A nanobody against ribosomal protein uL22, swap by swap

We begin with a nanobody that lies across a helical patch of its target and reaches over to the neighbouring strands with CDR3. The target is uL22, a protein of the bacterial large ribosomal subunit. All the structures and binding outcomes here are computational estimates, and none has been measured.

The target sequence: MEKTTVKAQSKYLRQSPYKMRLVLNLIRGLDVQDALNVLTFTKRKAATEIKQLLESAIANAEANYNLDSSDLYISKAIANEGPTLKRFRPRARGRAGRINKRTTHLLIELESVSE

The starting nanobody: EVQLVESGGRLVRTGGSLRLSCAASGFTFSDFTMGWFRQAPGKEREVVAAISSGEGLTWHADFVKGRFTISRDNAKNTVYLQMNSLKPEDTAVYYCAANGYGRGGRAERYWGQGTQVTVSS

The two are predicted to dock like this:
């Protein structure tokens, strides 16, 4: 009956929100062990960033809330658009080219409550 | 009422092929990520394959990569697992699962009852 929510966030990740959401959609709602398995064997840069944040959230749940990771699942997994980074790319013929790099704010929440 | 009903599990010989189906009702199927899990006797349940909502991004565990293919048909509210080149270690109960958003943005998870796949030597 008691519900505990553990949050973790990474901001300004150099991956587009679209690329992040592709991976988040695969893991949302999974137990953390299953999610770690999916992320470990997903060969995408986005999966690395998401795995690192998930591991941090699990460690926080264990260390600061005395929760057993075997009882945790991903209750939220959200990629919000952060600032667009504008970069100058030199061109061989003296014309400047702009490259817009999308960034992502990543949020993961874990819960341990049985229903 | 949410229902996930797996079908297609049976006894097959090593090297054989099998297609599992999971018919879903009681929720907006196209909004949910669908997955297949399996549990062999004496082992923990493990994720086999997943297919996201929307764009249909697929993921397959390395132990089945190249042999199993997940797919979905949103018009029929059905997710499939095509299983080729079956091995005895693929013997397990296979479960269909659905993951999506519930009220308040919280994840919802639903499971089927499972279908037995047995691969003989």
């Amino acid at each position: 009956m008691e519900k505990t929510t553990v949050k973790a966030q990474s901001k300004y990740l150099r991956q587009s929100p679209y690329k992040m959401r592709l991976v988040l959609n695969l893991i949302r709602g999974l137990d953390v062990q299953d999610a770690l398995n999916v992320l470990t064997f997903t060969k995408r840069k986005a999966a690395t960033e998401i795995k690192q944040l998930l591991e941090s959230a699990i460690a926080n749940a264990e260390a600061n809330y005395n929760l057993d990771s075997s009882d945790l699942y991903i209750s939220k997994a959200i990629a919000n658009e952060g600032p667009t980074l504008k970069r100058f790319r030199p061109r061989a013929r003296g014309r400047a080219g702009r490259i817009n790099k999308r960034t992502t704010h990543l949020l993961i929440e874990l819960e341990s409550v049985s229903e | 009422e949410v229902q996930l009903v797996e079908s297609g599990g049976r006894l097959v010989r090593t090297g054989g092929s099998l297609r599992l189906s999971c018919a879903a009702s009681g929720f907006t199927f196209s909004d949910f990520t669908m997955g297949w899990f399996r549990q062999a006797p004496g082992k923990e349940r493990e994720v086999v394959a997943a297919i996201s909502s929307g764009e249909g991004l697929t993921w397959h565990a390395d132990f089945v990569k190249g042999r199993f293919t997940i797919s979905r048909d949103n018009a029929k509210n059905t997710v499939y697992l095509q299983m080729n080149s079956l091995k005895p270690e693929d013997t397990a109960v296979y479960y269909c699962a659905a993951n999506g958003y519930g009220r308040g943005g919280r994840a919802e998870r639903y499971w089927g009852q499972g279908t037995q796949v047995t691969v003989s030597s």

Numbering runs sequentially along each chain, with no antibody scheme. On the helices, the binder's T33 in CDR1 hydrogen-bonds to the backbone of target N25. In CDR2, L57 rests on target L22 and L26, while W59 covers target L26, V38 and T42. Framework residues F37, V47 and D62 meet target D34, V38 and F41, respectively. In CDR3, Y101 engages target R28, A107 pairs its backbone with target S75, and R106 and R109 form salt bridges with target E111 and D31. We compare each mutant with the parent sequence, meaning the best design so far.

1. We start in CDR2 with I51V, and predicted affinity is essentially unchanged. Isoleucine only grazes target L26, and so does the smaller valine. A hydrogen bond appears between binder S53 and target N25 without any clear benefit, so we keep the parent sequence.

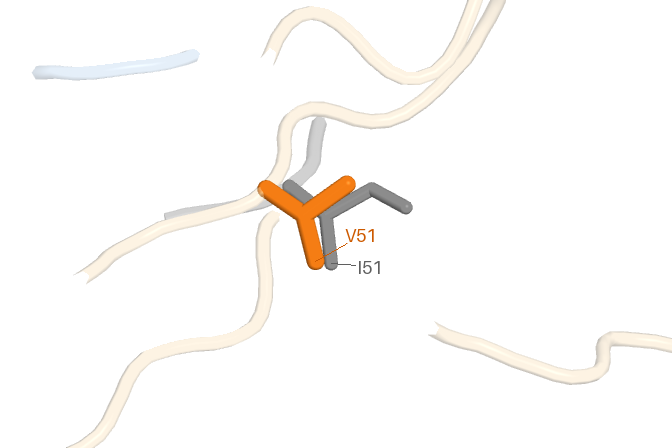
The I51V swap, with the old side chain gray and the new one orange; target residues, blue in close-ups, are too distant to appear here. Dashes in these pictures mark polar contacts in a single prediction; only those that persist from model to model count as bonds in the text.

2. The CDR2 swap E55G is predicted to destabilize the complex. The glutamate only brushes target Y18, yet the glycine mutant cannot be placed reliably on the target. So faint a contact does not explain the loss, although glycine may make the loop too flexible. E55 stays.

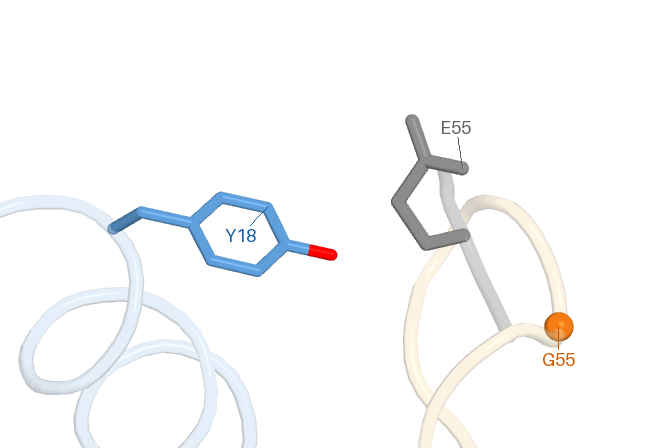
E55G near target Y18, with the mutant laid onto the parent's pose.

3. With A107T and R109Y together in CDR3, the nanobody is predicted to bind more weakly. In the parent sequence, A107 lies against target S75, backbone bonded to backbone. R109 pairs with target D31, hydrogen-bonds to the backbone of G29, and leans on G29 and Y73. The mutant has no dependable pose. Branched threonine may crowd the strand, and tyrosine cannot form the salt bridge, but we cannot divide the blame here. Both swaps are dropped.

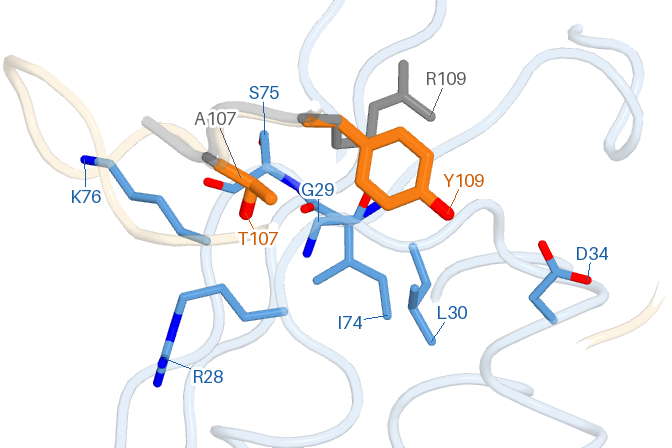
A107T and R109Y laid onto the parent's pose, near target R28, G29, L30 and S75.

4. Next comes Y101Q in CDR3, and predicted affinity increases. Tyrosine lies against target R28 and hydrogen-bonds both to it and to the backbone of target A77. Glutamine keeps the R28 interactions and gives up A77. Nearby, binder G104 gains a backbone hydrogen bond to target K76 and binder A107 settles against R28, while W59 and N99 lose their packing on target L26 and G29. Perhaps the slimmer side chain lets CDR3 sit closer to the strand. This mutant becomes the parent sequence.

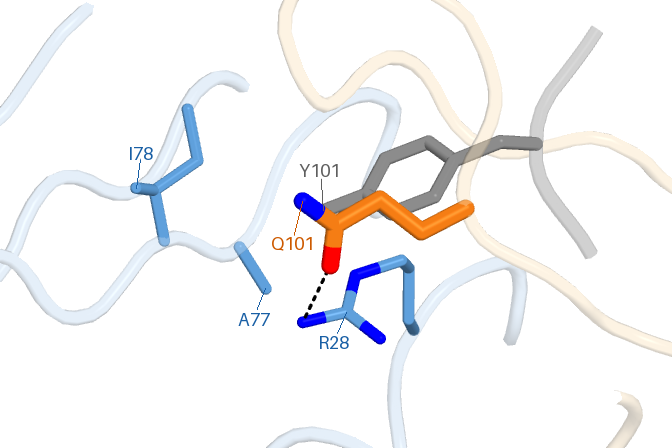
Y101Q beside target R28, A77 and I78.

5. The mutant carrying W59R and G104L is less likely to bind, by the model. W59 had covered target V38 and hydrogen-bonded to its backbone, and G104 had bonded to target K76; now the pose is uncertain. Arginine brings charge to a largely hydrophobic patch, and leucine may restrict a turn that glycine makes easily. Either could be responsible, and we keep neither.

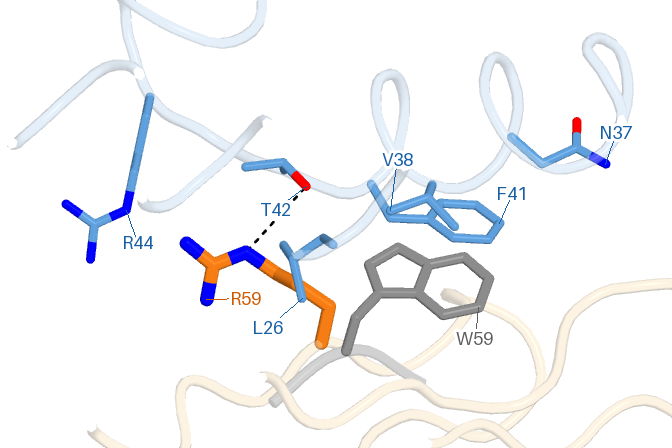
W59R among target L26, N37, V38, F41, T42 and R44.

6. Back at position 101, Q101W sharply decreases predicted affinity. Glutamine had offered target R28 both a hydrogen bond and a surface to rest on, and with tryptophan no convincing arrangement emerges. Since glutamine also outperforms tyrosine, a reasonable inference is that this site prefers a slim, flexible, polar side chain to a large ring. Q101 stays.

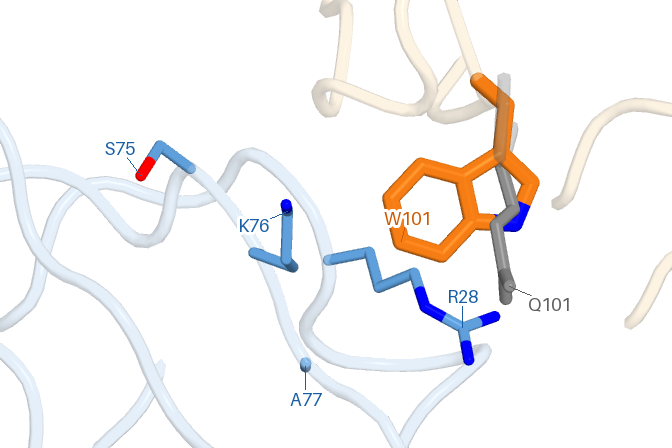
Q101W beside target R28, S75, K76 and A77.

7. Now R109Y comes alone, and it is predicted to destabilize the complex severely. The arginine ties together target D31, G29 and Y73, and without it the binder finds no settled position. Tyrosine can pack and donate a hydrogen bond, but it has no positive charge for D31 and a very different shape. This swap is thus damaging even without A107T, and we retain R109.

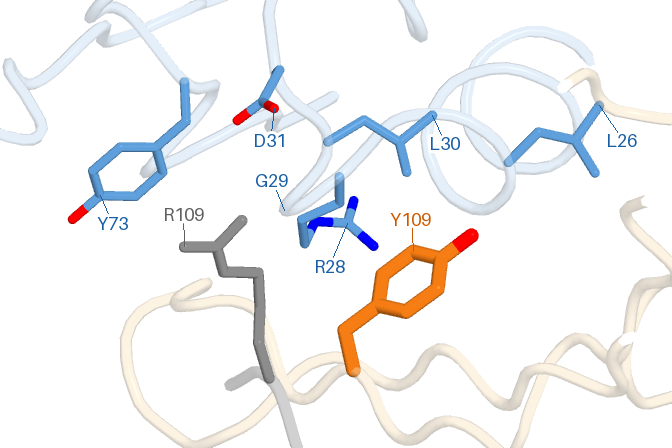
R109Y with target residues including G29, D31 and Y73.

8. Pairing T33I in CDR1 with W59L in CDR2 gives a mutant that is far inferior by the score. T33 had touched target L26 and hydrogen-bonded to the backbone of N25, while W59 had bonded to the backbone of target V38. Neither new side chain can make a hydrogen bond, which may matter, but the pose is too uncertain to tell. The parent sequence stands.

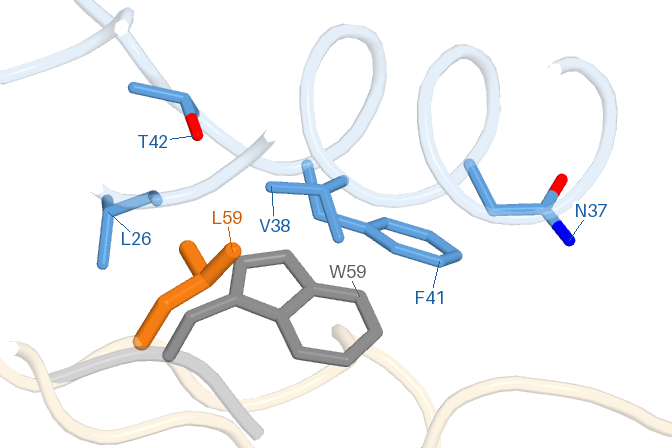
W59L facing target L26, N37, V38, F41 and T42.

9. G100E, R106K and A107L change CDR3 together, and predicted affinity falls steeply. Beforehand, G100 skims target R28, R106 pairs with target E111 despite the like charge of target K3 nearby, and A107 tucks against target R28 and S75. Afterwards we have no trustworthy pose. Leucine may be too large for alanine's niche, lysine may pair less well, or glutamate may disturb the loop. All three are discarded.

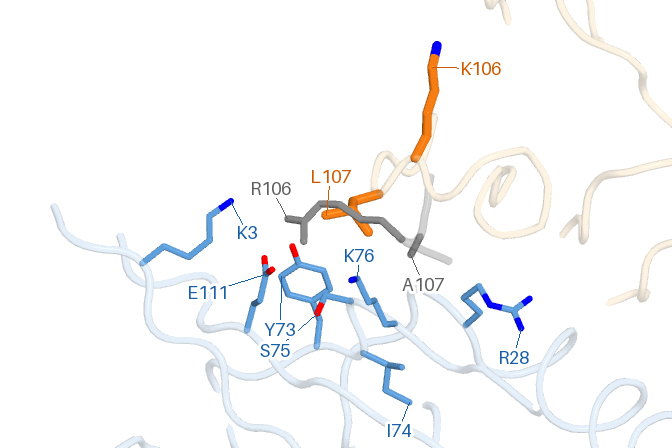
A107L and R106K laid onto the parent's pose, near target K3, R28, S75 and E111.

10. With the single swap T33H, the nanobody is predicted to bind much more weakly. Threonine reaches the backbone of target N25 while fitting against L26, whereas the histidine mutant cannot be positioned with confidence. Histidine can also hydrogen-bond, so polarity alone seems insufficient, and threonine's compact shape probably matters too. We keep T33.

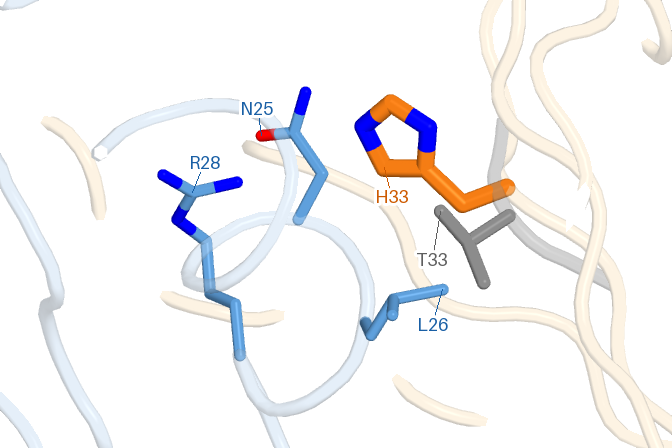
T33H next to target N25, L26 and R28.

11. S52M, in CDR2, makes binding far less likely, by the model. The serine is only just in contact with target L26, and methionine leaves the pose unresolved. A light contact need not mean spare room, and the longer side chain may simply collide with the helix. S52 remains.

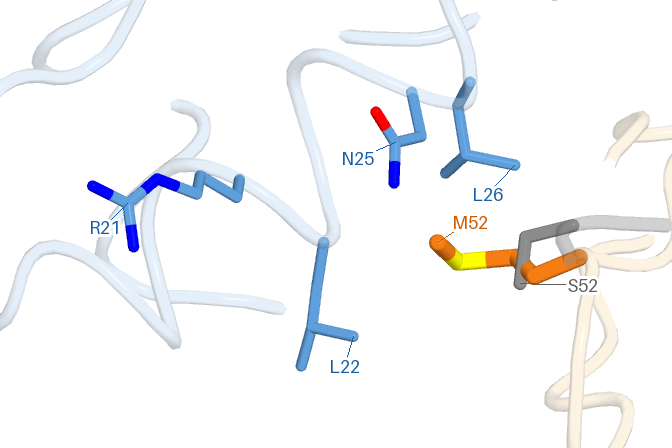
S52M near target R21, L22, N25 and L26.

12. The combination of L57R and G104W is predicted to destabilize the complex greatly. L57 had made a hydrophobic contact with target L26, and the backbone of G104 had bonded to target K76. No reliable pose survives. As in mutant 5, we have both a charge on the hydrophobic patch and bulk in place of glycine, and cannot separate their effects. Neither goes forward.

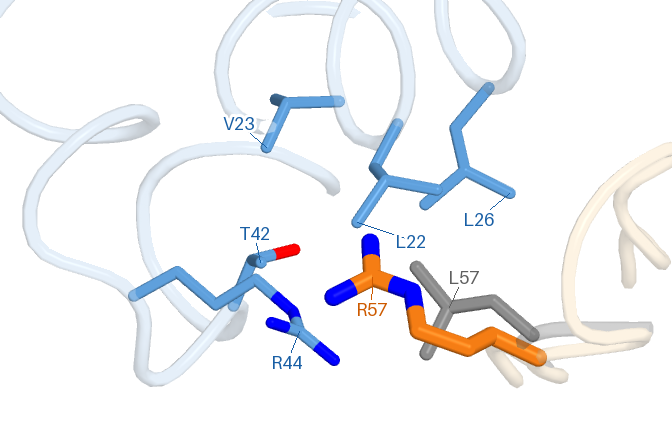
L57R among target L22, V23, L26, T42 and R44.

13. A50G, G100A and G104S together leave predicted affinity about where it was, although the pose shifts. Positions 50 and 100 lose their faint contacts with target L26 and R28, and position 104 exchanges its bond to target K76 for a brush with Y73. Binder T33, W59 and Q101 lose hydrogen bonds too. In return, binder V47 and A61 meet target F41, and W59 regains target L26. The new packing may offset the lost bonds, and the parent sequence stays.

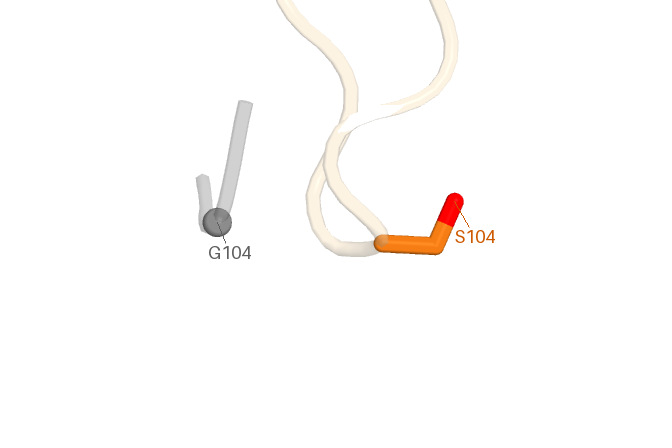
G104S, with the old binder laid onto the new pose and no target residue close enough to draw.

14. W59V with G100K is predicted to stabilize the complex. Valine gives up tryptophan's packing and hydrogen bond at target V38 and sits against F41 and T42 instead, with binder A61 joining it on F41. Lysine, like the glycine before it, only grazes target R28. The packing around F41 may help, or lysine may act through the loop's shape or charge, but neither swap is tested alone. Both enter the parent sequence.

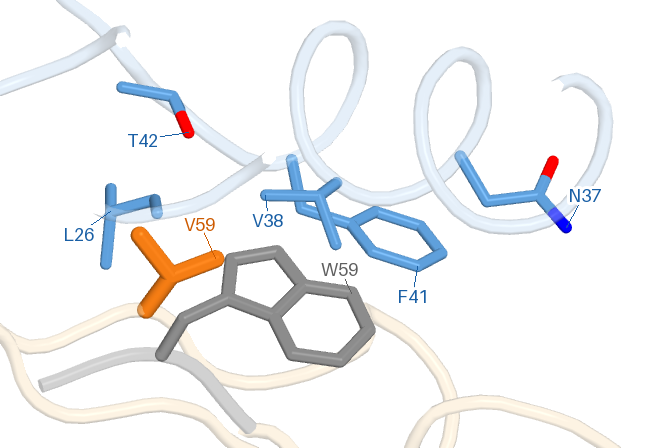
W59V facing target L26, N37, V38, F41 and T42.

15. Now take A50L, V59W and N99F: this mutant is predicted to bind more tightly. Where alanine hardly reached target L26, leucine contacts L26, L30 and V38. Phenylalanine trades asparagine's hydrogen bonds to the backbone of target N25 and R28 for packing against G29 and L30. The restored tryptophan leaves target F41 and T42 for N37 and V38, recovering its backbone bond. Binder T33 loses some packing, and V47 replaces F37 against target D34. Fuller coverage of the hydrophobic patch plausibly explains the gain, though the credit belongs to the set. We carry all three forward.

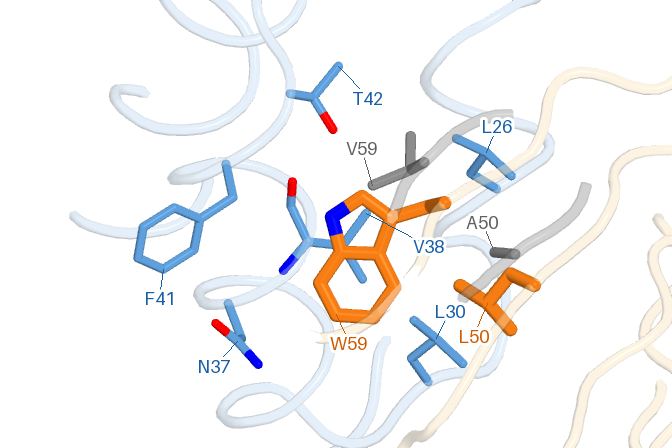
V59W and A50L against target L26, L30, N37, V38, F41 and T42.

16. With W59L, F99V and R106I, predicted affinity decreases substantially. Leucine touches target L26, V38, F41 and T42 but lacks tryptophan's hydrogen bond. Valine retains target G29 and no longer reaches L30, which binder F37 also leaves. Isoleucine rests on target K76 in place of the salt bridge to E111, and binder G104 loses its bond to K76. New packing elsewhere, such as binder L57 on target L22, apparently cannot make up for these losses. We reject the set.

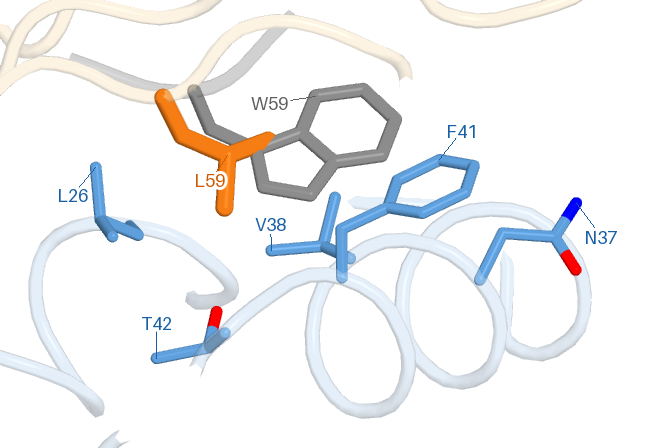
W59L among target L26, N37, V38, F41 and T42.

The best design overall is mutant 15, which is far superior to the start by the score and has a confidently predicted interface. It carries A50L, N99F, G100K and Y101Q, with tryptophan back at position 59.

Its sequence: EVQLVESGGRLVRTGGSLRLSCAASGFTFSDFTMGWFRQAPGKEREVVALISSGEGLTWHADFVKGRFTISRDNAKNTVYLQMNSLKPEDTAVYYCAAFKQGRGGRAERYWGQGTQVTVSS

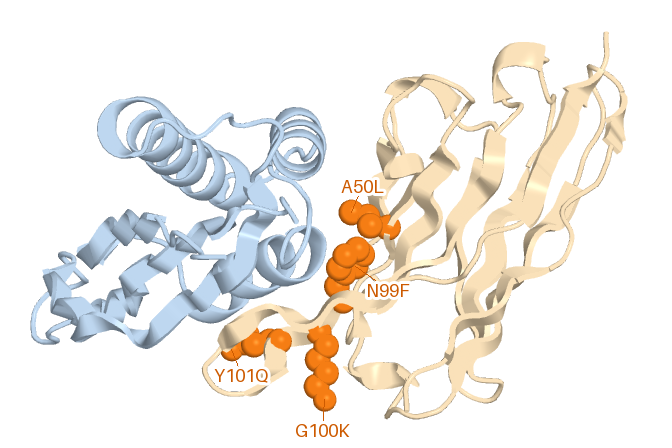
The whole final complex, with the target pale blue, the binder pale orange and the side chains that differ from the start as orange spheres.

So what does this target want? Over its L26, L30 and V38, the predictions favor hydrophobic cover, supplied here by binder L50, L57, W59 and F99. Position 59 has some latitude, since valine and tryptophan each appear in an improved mutant, though never as a lone swap.

Around that patch, the predictions favor well-fitted polar partners: compact T33 for the backbone of target N25, slim Q101 for target R28, and positively charged R109 for target D31 and G29. Single swaps support each of these. Combined swaps suggest, less firmly, keeping R106 for target E111 and the small G104 and A107 along the strand at target K76 and S75.

The predictions argue against bulk at binder positions 33, 52 and 101, against glycine at 55, and against trading away the salt bridge at 109. More tentatively, they also disfavor arginine at 57 or 59, where it would face the target's hydrophobic patch.